# Nanobody design against ribosome-binding factor A

Target, ribosome-binding factor A from Actinomycetota: MMARHSQRHNKPARRFDRSDRLNELLTRILAEEIELIDDERLTLATITGVSTDRDLTKAKVYVTGMSDDDSLLEAFVGNRQRFQHAIGNQSRLRRVPQLNFIIDETGRSAERIEKILRDLEIPSNE

Starting binder, a nanobody (VHH): QVQLQESGGGLVQPGGSLRLSCAASGTDFRTARMGWYRQAPGKERELVASILGSSRTTYAESVEGRFTISRDNVKNTLYLQMNSLKPEDTAMYYCRDLSWDSWGQGTQVTVSS

Predicted structure:
């Protein structure tokens, strides 16, 4: 909690709540900005999580989408400044964290299995 | 600040082998998507192979079956094992951290009879 909000308040419990709220806010800001970017590599791209470090200098941004890993990362990394600008305009952070884009592996394995089954025209269970 | 340093290039005869190494620092190596790229004279830089984790890999069609990308997360080192080398593999090879868009200075591989 920065001094602006804590002039009358004690600090420790609000610090945990603020961390969770910040990660949720960053997730919304980034997700909305994706929809404004005209880039085919970002088709169905999704922010699946944000984890900001304790000193707020870096944030891990977990991503998934329909493009292969390399194309997806190229698109996010190529737009890093745009994403950081969006955070700066829509948050009260004194300093925008540097974004580290990370492929979310948990969902892509399931999607690849489903695509393989469709491409082979194998009947799927209900 | 991400720093990448390649080594292991050299002159080799067709059919030979080389192993490239890339020492990485200043990155969250375990979570980074790492890759090898190459650039032959007069050509654009192209992806050779990339890896996330121990087995999530992508290879260019021209090298699949001959090249193997791997990583050592204890040493923060990326490897490219290049077997059955062809003159067409002659290029400057670059290590890249795709998450930070950081590049090494490159190591030359020359395949010549």
């Amino acid at each position: 909690m920065m001094a602006r909000h804590s002039q009358r308040h004690n600090k420790p419990a609000r610090r945990f709540d603020r961390s969770d709220r910040l990660n949720e806010l960053l997730t919304r800001i980034l997700a909305e900005e994706i929809e404004l970017i005209d880039d085919e590599r970002l088709t169905l791209a999704t922010i699946t999580g944000v984890s900001t470090d304790r000193d707020l200098t870096k944030a891990k941004v977990y991503v998934t989408g329909m493009s292969d890993d390399d194309s997806l990362l190229e698109a996010f990394v190529g737009n890093r400044q745009r994403f950081q600008h969006a955070i700066g305009n829509q948050s009260r952070l004194r300093r925008v964290p540097q974004l580290n884009f990370i492929i979310d592996e948990t969902g892509r394995s399931a999607e690849r299995i489903e695509k393989i089954l469709r491409d082979l025209e194998i009947p799927s269970n209900e | 600040q991400v720093q990448l340093q390649e080594s292991g290039g050299g002159l080799v005869q067709p059919g030979g082998s080389l192993r490239l190494s890339c020492a990485a620092s200043g990155t969250d190596f375990r979570t980074a998507r790492m890759g090898w790229y190459r650039q032959a004279p007069g050509k654009e830089r192209e992806l050779v192979a990339s890896i996330l984790g121990s087995s999530r890999t992508t290879y260019a069609e021209s090298v699949e079956g001959r090249f193997t990308i791997s990583r050592d997360n204890v040493k923060n080192t990326l490897y490219l094992q290049m077997n059955s080398l062809k003159p067409e593999d002659t290029a400057m090879y670059y290590c890249r951290d795709l998450s930070w868009d950081s590049w090494g200075q490159g190591t030359q591989v020359t395949v010549s009879s």

The site on the target combines helix residues (Asp69, Asp70, Leu73, Val77 and Arg80), strand residues (Lys58, Lys60 and Gln98 through Ile103) and the loop residue Glu105. Numbering is sequential along each chain and follows no antibody scheme.

All structures and outcomes here are computed, and no binding has been measured. Each variant is made from the parent, the best design so far, and compared with it. The starting binder cannot be placed reliably on the target.

## 1. Arg96 to glutamine

The binder bearing glutamine in place of Arg96, in CDR3, is predicted to underperform the parent. The mutation trades a positive charge for a shorter, neutral amide. Neither design has a dependable pose, so contacts cannot explain the loss. Arg96 stays.

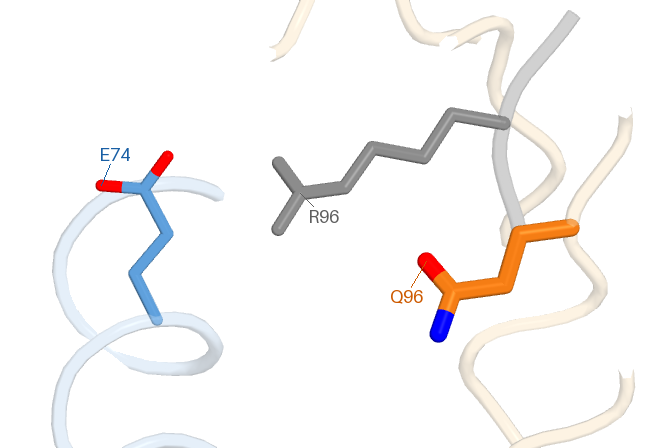
Glutamine (new side chain, orange) in place of binder Arg96 (old side chain, gray), with target Glu74 (blue). Throughout, dashed lines are the polar contacts of just the one model drawn; the text goes by what most predictions agree on, which may be fewer bonds.

## 2. Trp100 to phenylalanine

For phenylalanine in place of the binder's Trp100, in CDR3, the predicted binding verdict is unfavorable. The side chain remains aromatic but is smaller and lacks the indole NH. The pose is uncertain with either ring, and tryptophan is kept.

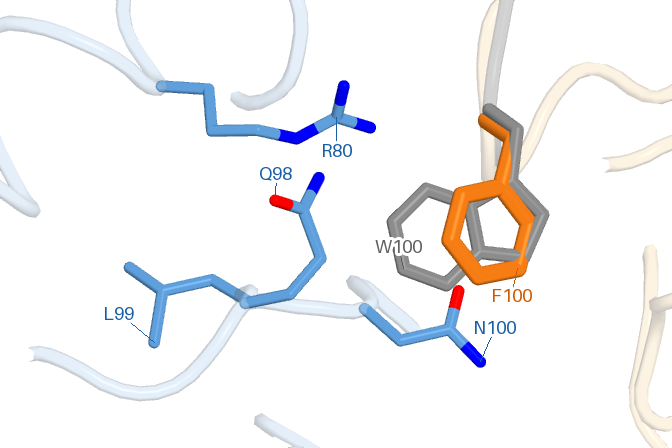
Phenylalanine in place of binder Trp100, with target Arg80, Gln98, Leu99 and Asn100.

## 3. Arg33 to threonine

Here the mutation is threonine in place of Arg33, in CDR1, and the resulting binder is expected to hold the target more loosely than the parent. A long, charged side chain becomes short and branched, but there are no trustworthy contacts to compare. The parent is unchanged.

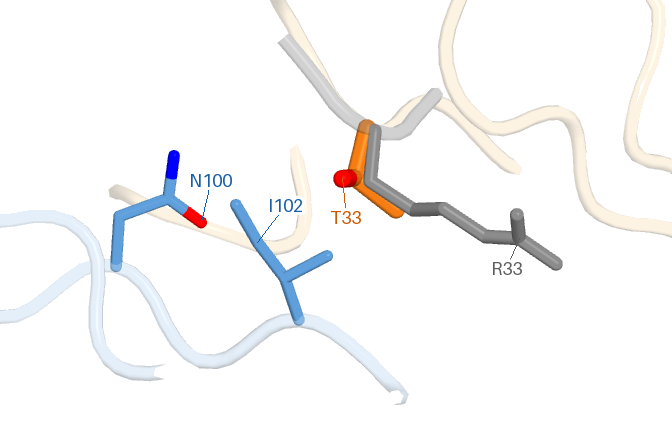
Threonine in place of binder Arg33, with target Asn100 and Ile102 and the parent laid onto the variant's pose.

## 4. Arg33 to lysine

The binder with lysine in place of Arg33 falls behind the parent in the prediction. Its placement is again unresolved. Since lysine and threonine both lose, positive charge alone is probably not enough to replace this arginine, which is retained.

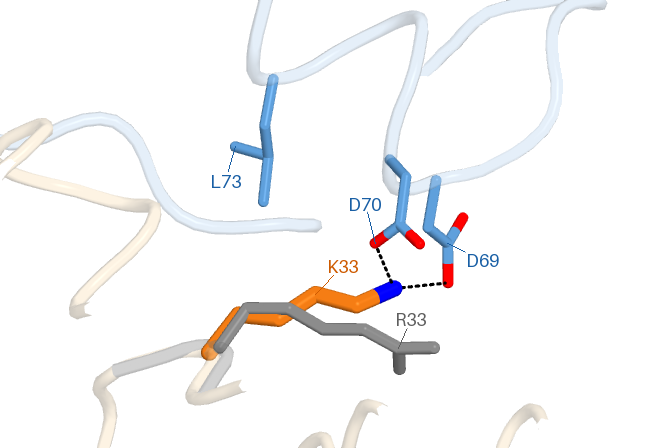
Lysine in place of binder Arg33, with target Asp69, Asp70 and Leu73.

## 5. Arg96 to tyrosine

With tyrosine in place of the binder's Arg96, the computed verdict on binding is unfavorable. Like glutamine, the aromatic ring removes the charge, though without a settled pose the cause remains open. The mutation is dropped.

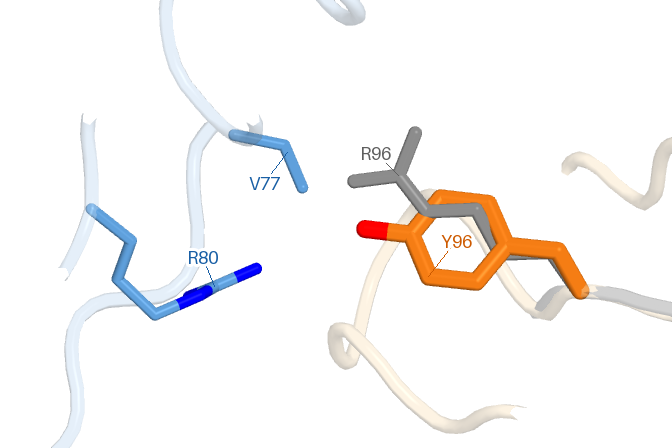
Tyrosine in place of binder Arg96, with target Val77 and Arg80 and the parent laid onto the variant's pose.

## 6. Leu98 to arginine

This variant puts arginine in place of Leu98, in CDR3, and is modelled as a looser binder than the parent. A hydrophobic side chain becomes longer and charged, with no reliable contacts on either side of the change. Leu98 stays.

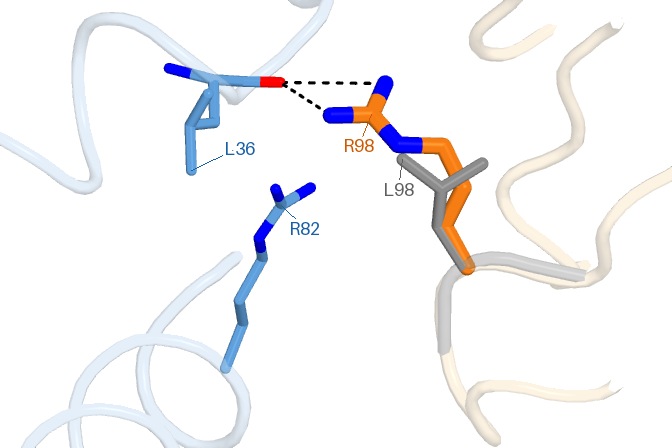
Arginine in place of binder Leu98, with target Leu36 and Arg82 and the parent laid onto the variant's pose.

## 7. Leu98 to isoleucine

The binder bearing isoleucine in place of Leu98 is predicted to do worse than the parent. The pose is still uncertain, but these isomers differ in branching, which suggests that shape matters here as well as hydrophobicity. Leucine is kept.

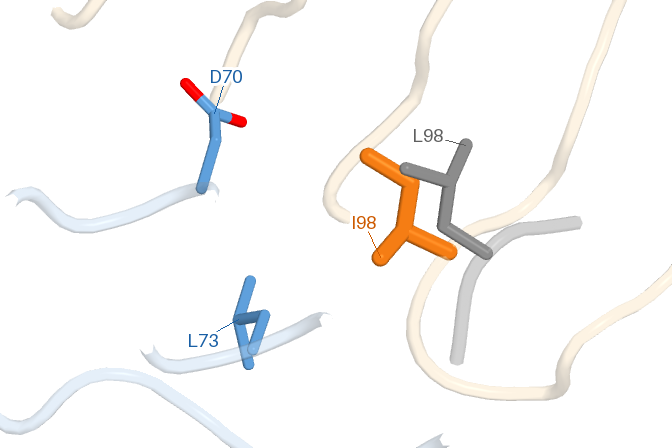
Isoleucine in place of binder Leu98, with target Asp70 and Leu73.

## 8. Trp100 to threonine

For threonine in place of the binder's Trp100, the binding prediction is unfavorable. No dependable contacts are available. Threonine and phenylalanine are both smaller than tryptophan, so the position may need the full indole. The starting binder remains the parent.

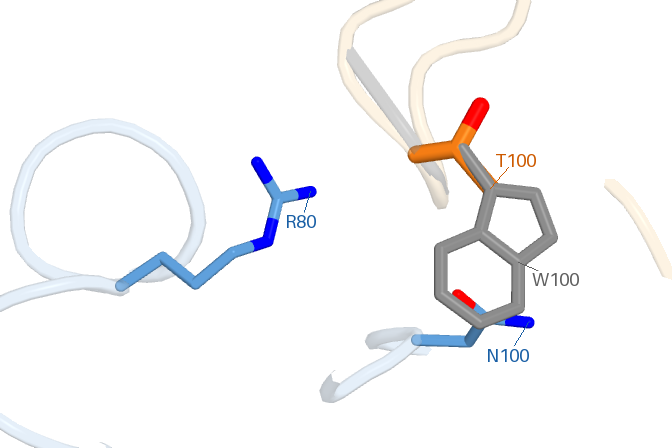
Threonine in place of binder Trp100, with target Arg80 and Asn100 and the parent laid onto the variant's pose.

## 9. Thr57 to isoleucine

Here the mutation is isoleucine in place of Thr57, in CDR2, and the resulting binder is expected to hold the target more tightly than the parent. The complex now has a pose that can be interpreted, yet Ile57 makes no consistent contact with the target, so its contacts do not explain the gain. Isoleucine keeps threonine's β-branching while shedding the hydroxyl, and may act indirectly through the conformation of CDR2. This variant becomes the parent.

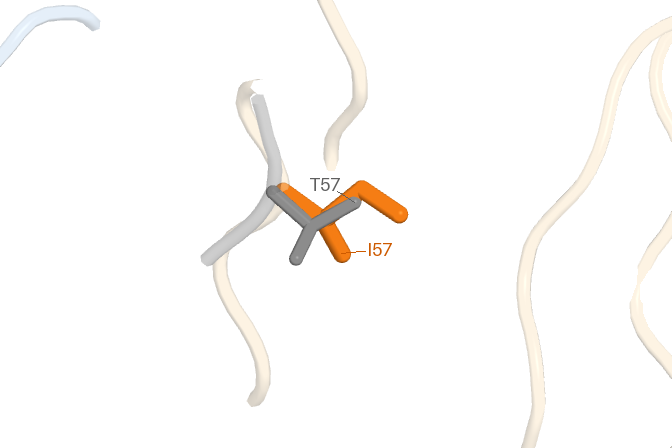
Isoleucine in place of binder Thr57, with no target residue near enough to draw.

## 10. Leu98 to glycine

The binder carrying glycine in place of Leu98 is computed to underperform the parent. Leucine rests against Asp70 on the helical side of the target site, whereas the glycine variant has no reliable pose. Glycine removes that packing surface and frees the backbone. Together with the arginine and isoleucine results, this suggests that leucine's particular shape fits here. Leu98 is retained.

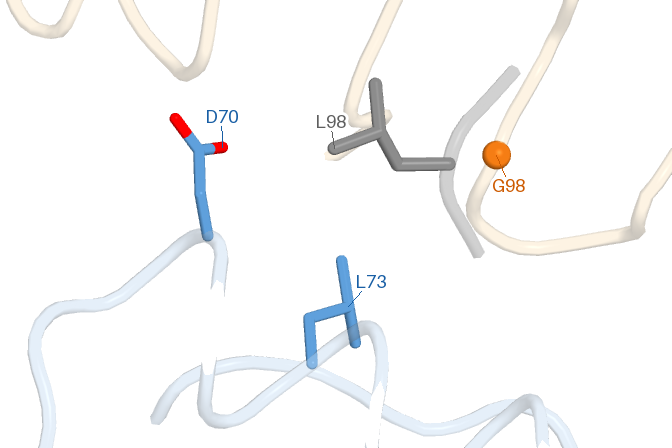
Glycine in place of binder Leu98, with target Asp70 and Leu73.

## 11. Arg96 to lysine

With lysine in place of the binder's Arg96, the predicted binding verdict is strongly unfavorable. In the parent, Arg96 forms a salt bridge with target Glu74; with lysine, the whole placement becomes uncertain. Lysine keeps the charge but loses, as glutamine and tyrosine do, so arginine's reach or its flat guanidinium group probably matters. Arg96 stays.

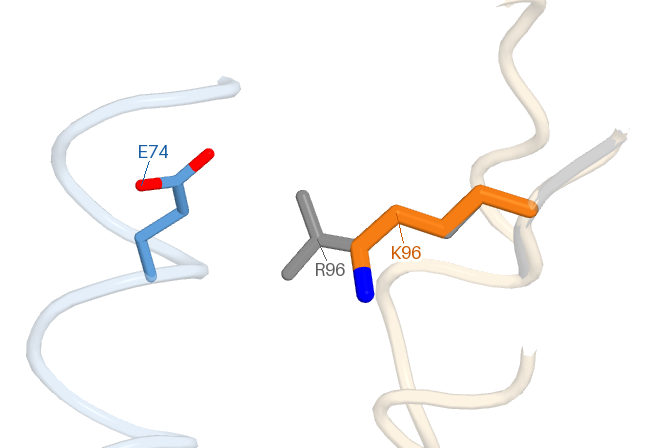
Lysine in place of binder Arg96, with target Glu74 and the variant laid onto the parent's pose.

## 12. Asp28 to leucine

This variant puts leucine in place of Asp28, in CDR1, and is modelled as a far looser binder than the parent. The aspartate forms a salt bridge with Lys60 on a target strand. Leucine has a similar outline but no charge to offer the lysine, which may be why the variant loses its defined pose. Aspartate is kept.

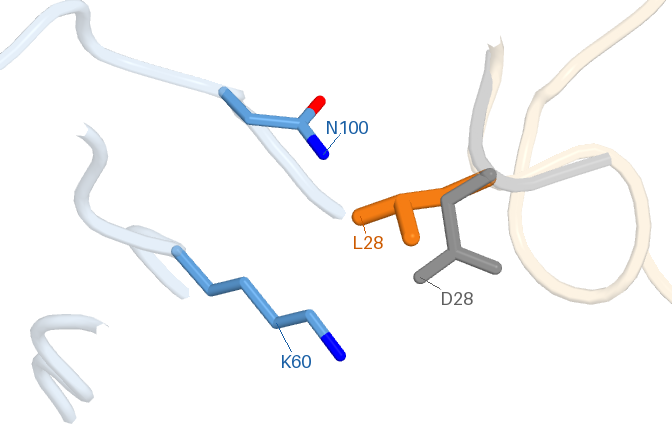
Leucine in place of binder Asp28, with target Lys60 and Asn100 and the variant laid onto the parent's pose.

## 13. Asp101 to glycine

The binder bearing glycine in place of Asp101, in CDR3, is predicted to outperform the parent by a wide margin. The position itself does little at the interface: aspartate only grazes target Val77, and glycine brushes target Val77 and Arg80.

The larger changes involve its neighbors. Binder Ser99 gains a backbone-to-backbone hydrogen bond with Phe101 on a target strand. Binder Trp100 now lies against target Lys58 and makes a backbone hydrogen bond to target Arg80. In CDR2, binder Arg56 loses its packing against target Glu105.

Glycine allows backbone angles that other residues disfavor, so it plausibly lets CDR3 settle along the strand, although removing the negative charge could also contribute. Gly101 joins Ile57 in the parent.

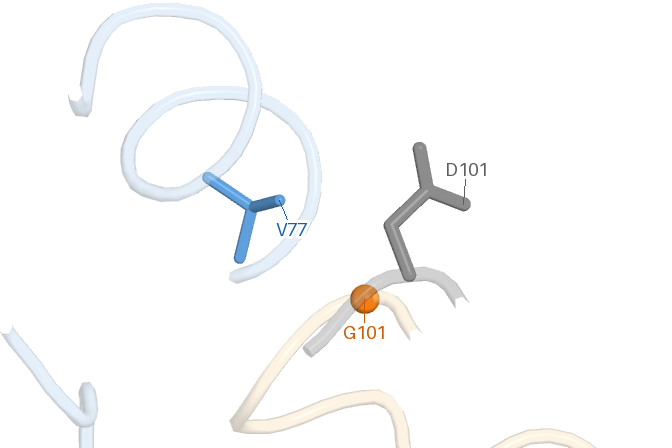
Glycine in place of binder Asp101, with target Val77.

## 14. Asp28 to glutamine

For glutamine in place of the binder's Asp28, the computed binding verdict is strongly unfavorable. In this parent, aspartate both leans against target Lys60 and pairs with its charge, while the variant cannot be placed with confidence. Polar glutamine and nonpolar leucine each lose heavily, pointing to the missing negative charge as the likely cause. Asp28 stays.

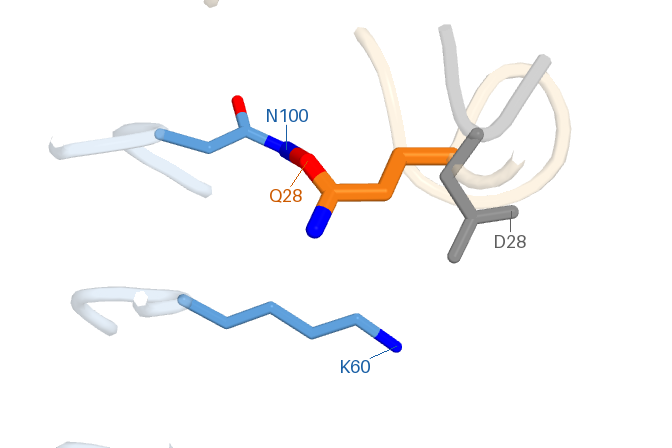
Glutamine in place of binder Asp28, with target Lys60 and Asn100.

## 15. Thr31 to serine

Here the mutation is serine in place of Thr31, in CDR1, and the result is predicted to be a tighter binder than the parent. Both side chains sit against target Ile102, so the contacts leave the gain unexplained. Serine keeps the hydroxyl and drops a methyl group, perhaps easing the fit beside the bulky isoleucine. Ser31 is carried forward.

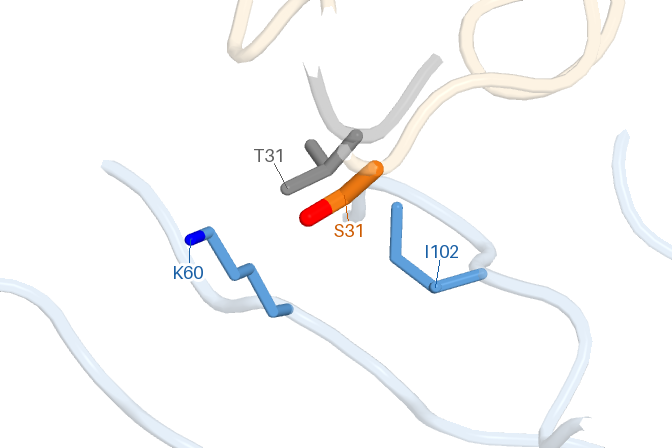
Serine in place of binder Thr31, with target Lys60 and Ile102.

## 16. Arg33 to lysine in the current parent

The binder bearing lysine in place of Arg33, now alongside Ser31, Ile57 and Gly101, is predicted to fall far short of the parent. Either side chain lies against target Asp69 and Leu73 and forms salt bridges with target Asp69 and Asp70, so the contact partners do not account for the loss. Arginine's broad guanidinium may engage two adjacent carboxylates with better geometry than lysine's single amino group. That inference also fits the earlier losses with threonine and lysine. Arg33 is retained.

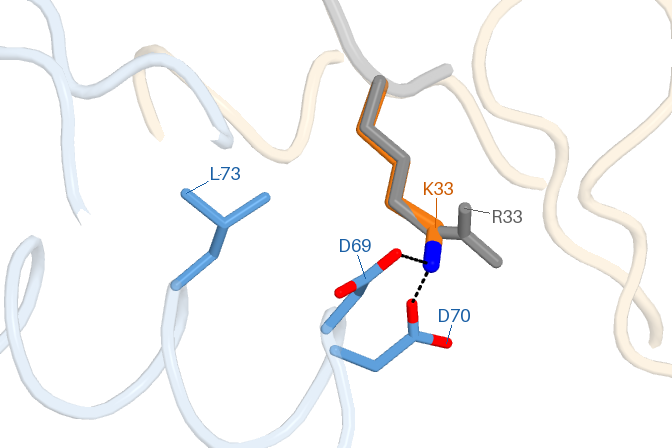
Lysine in place of binder Arg33, with target Asp69, Asp70 and Leu73.

## The best design

The best design combines serine in place of Thr31, isoleucine in place of Thr57 and glycine in place of Asp101. It is predicted to be far better than the starting binder, and its interface is modelled with confidence.

Final sequence: QVQLQESGGGLVQPGGSLRLSCAASGTDFRSARMGWYRQAPGKERELVASILGSSRITYAESVEGRFTISRDNVKNTLYLQMNSLKPEDTAMYYCRDLSWGSWGQGTQVTVSS

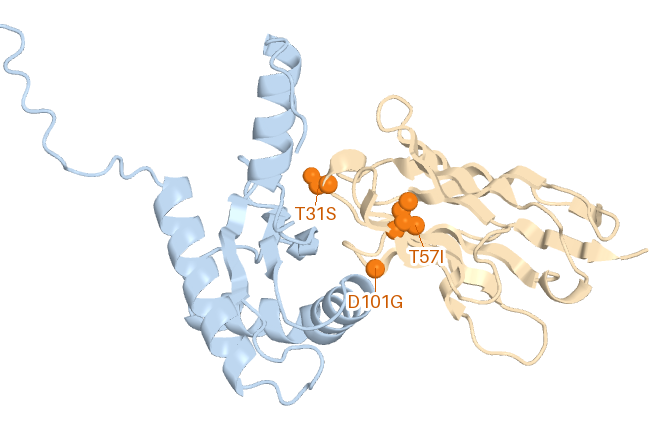
The whole final complex, with the target pale blue, the binder pale orange and mutated positions 31, 57 and 101 as orange spheres.

## What this target wants from a binder

The predictions favor charges matched to each part of the site. On the helical side, binder Arg33 pairs with target Asp69 and Asp70 and rests against target Leu73. Binder Arg56 adds a salt bridge to target Asp69, while target Asp70 also receives a hydrogen bond from binder Ser50 and packing from binder Leu98. On the strand side the charges are reversed, with binder Asp28 meeting target Lys60.

They also favor a CDR3 that can lie against the target strand. Binder Ser99 hydrogen-bonds to the backbone of target Phe101, and the large binder Trp100 covers target Lys58, Gln98, Leu99 and Asn100 while making a backbone hydrogen bond to target Arg80. Farther along, the small binder Ser31 meets target Ile102, and the hydrophobic binder Leu52 meets target Ile103 and Glu105. The binder's Gly101 and Ile57 appear to help indirectly.

The predictions argue against neutralizing the binder's Asp28, shrinking Trp100, reshaping Leu98, or replacing Arg33 or Arg96, even with lysine. Arg96 does better than every substitute tried, although its salt bridge with target Glu74 appears in an earlier parent and is not among the final contacts.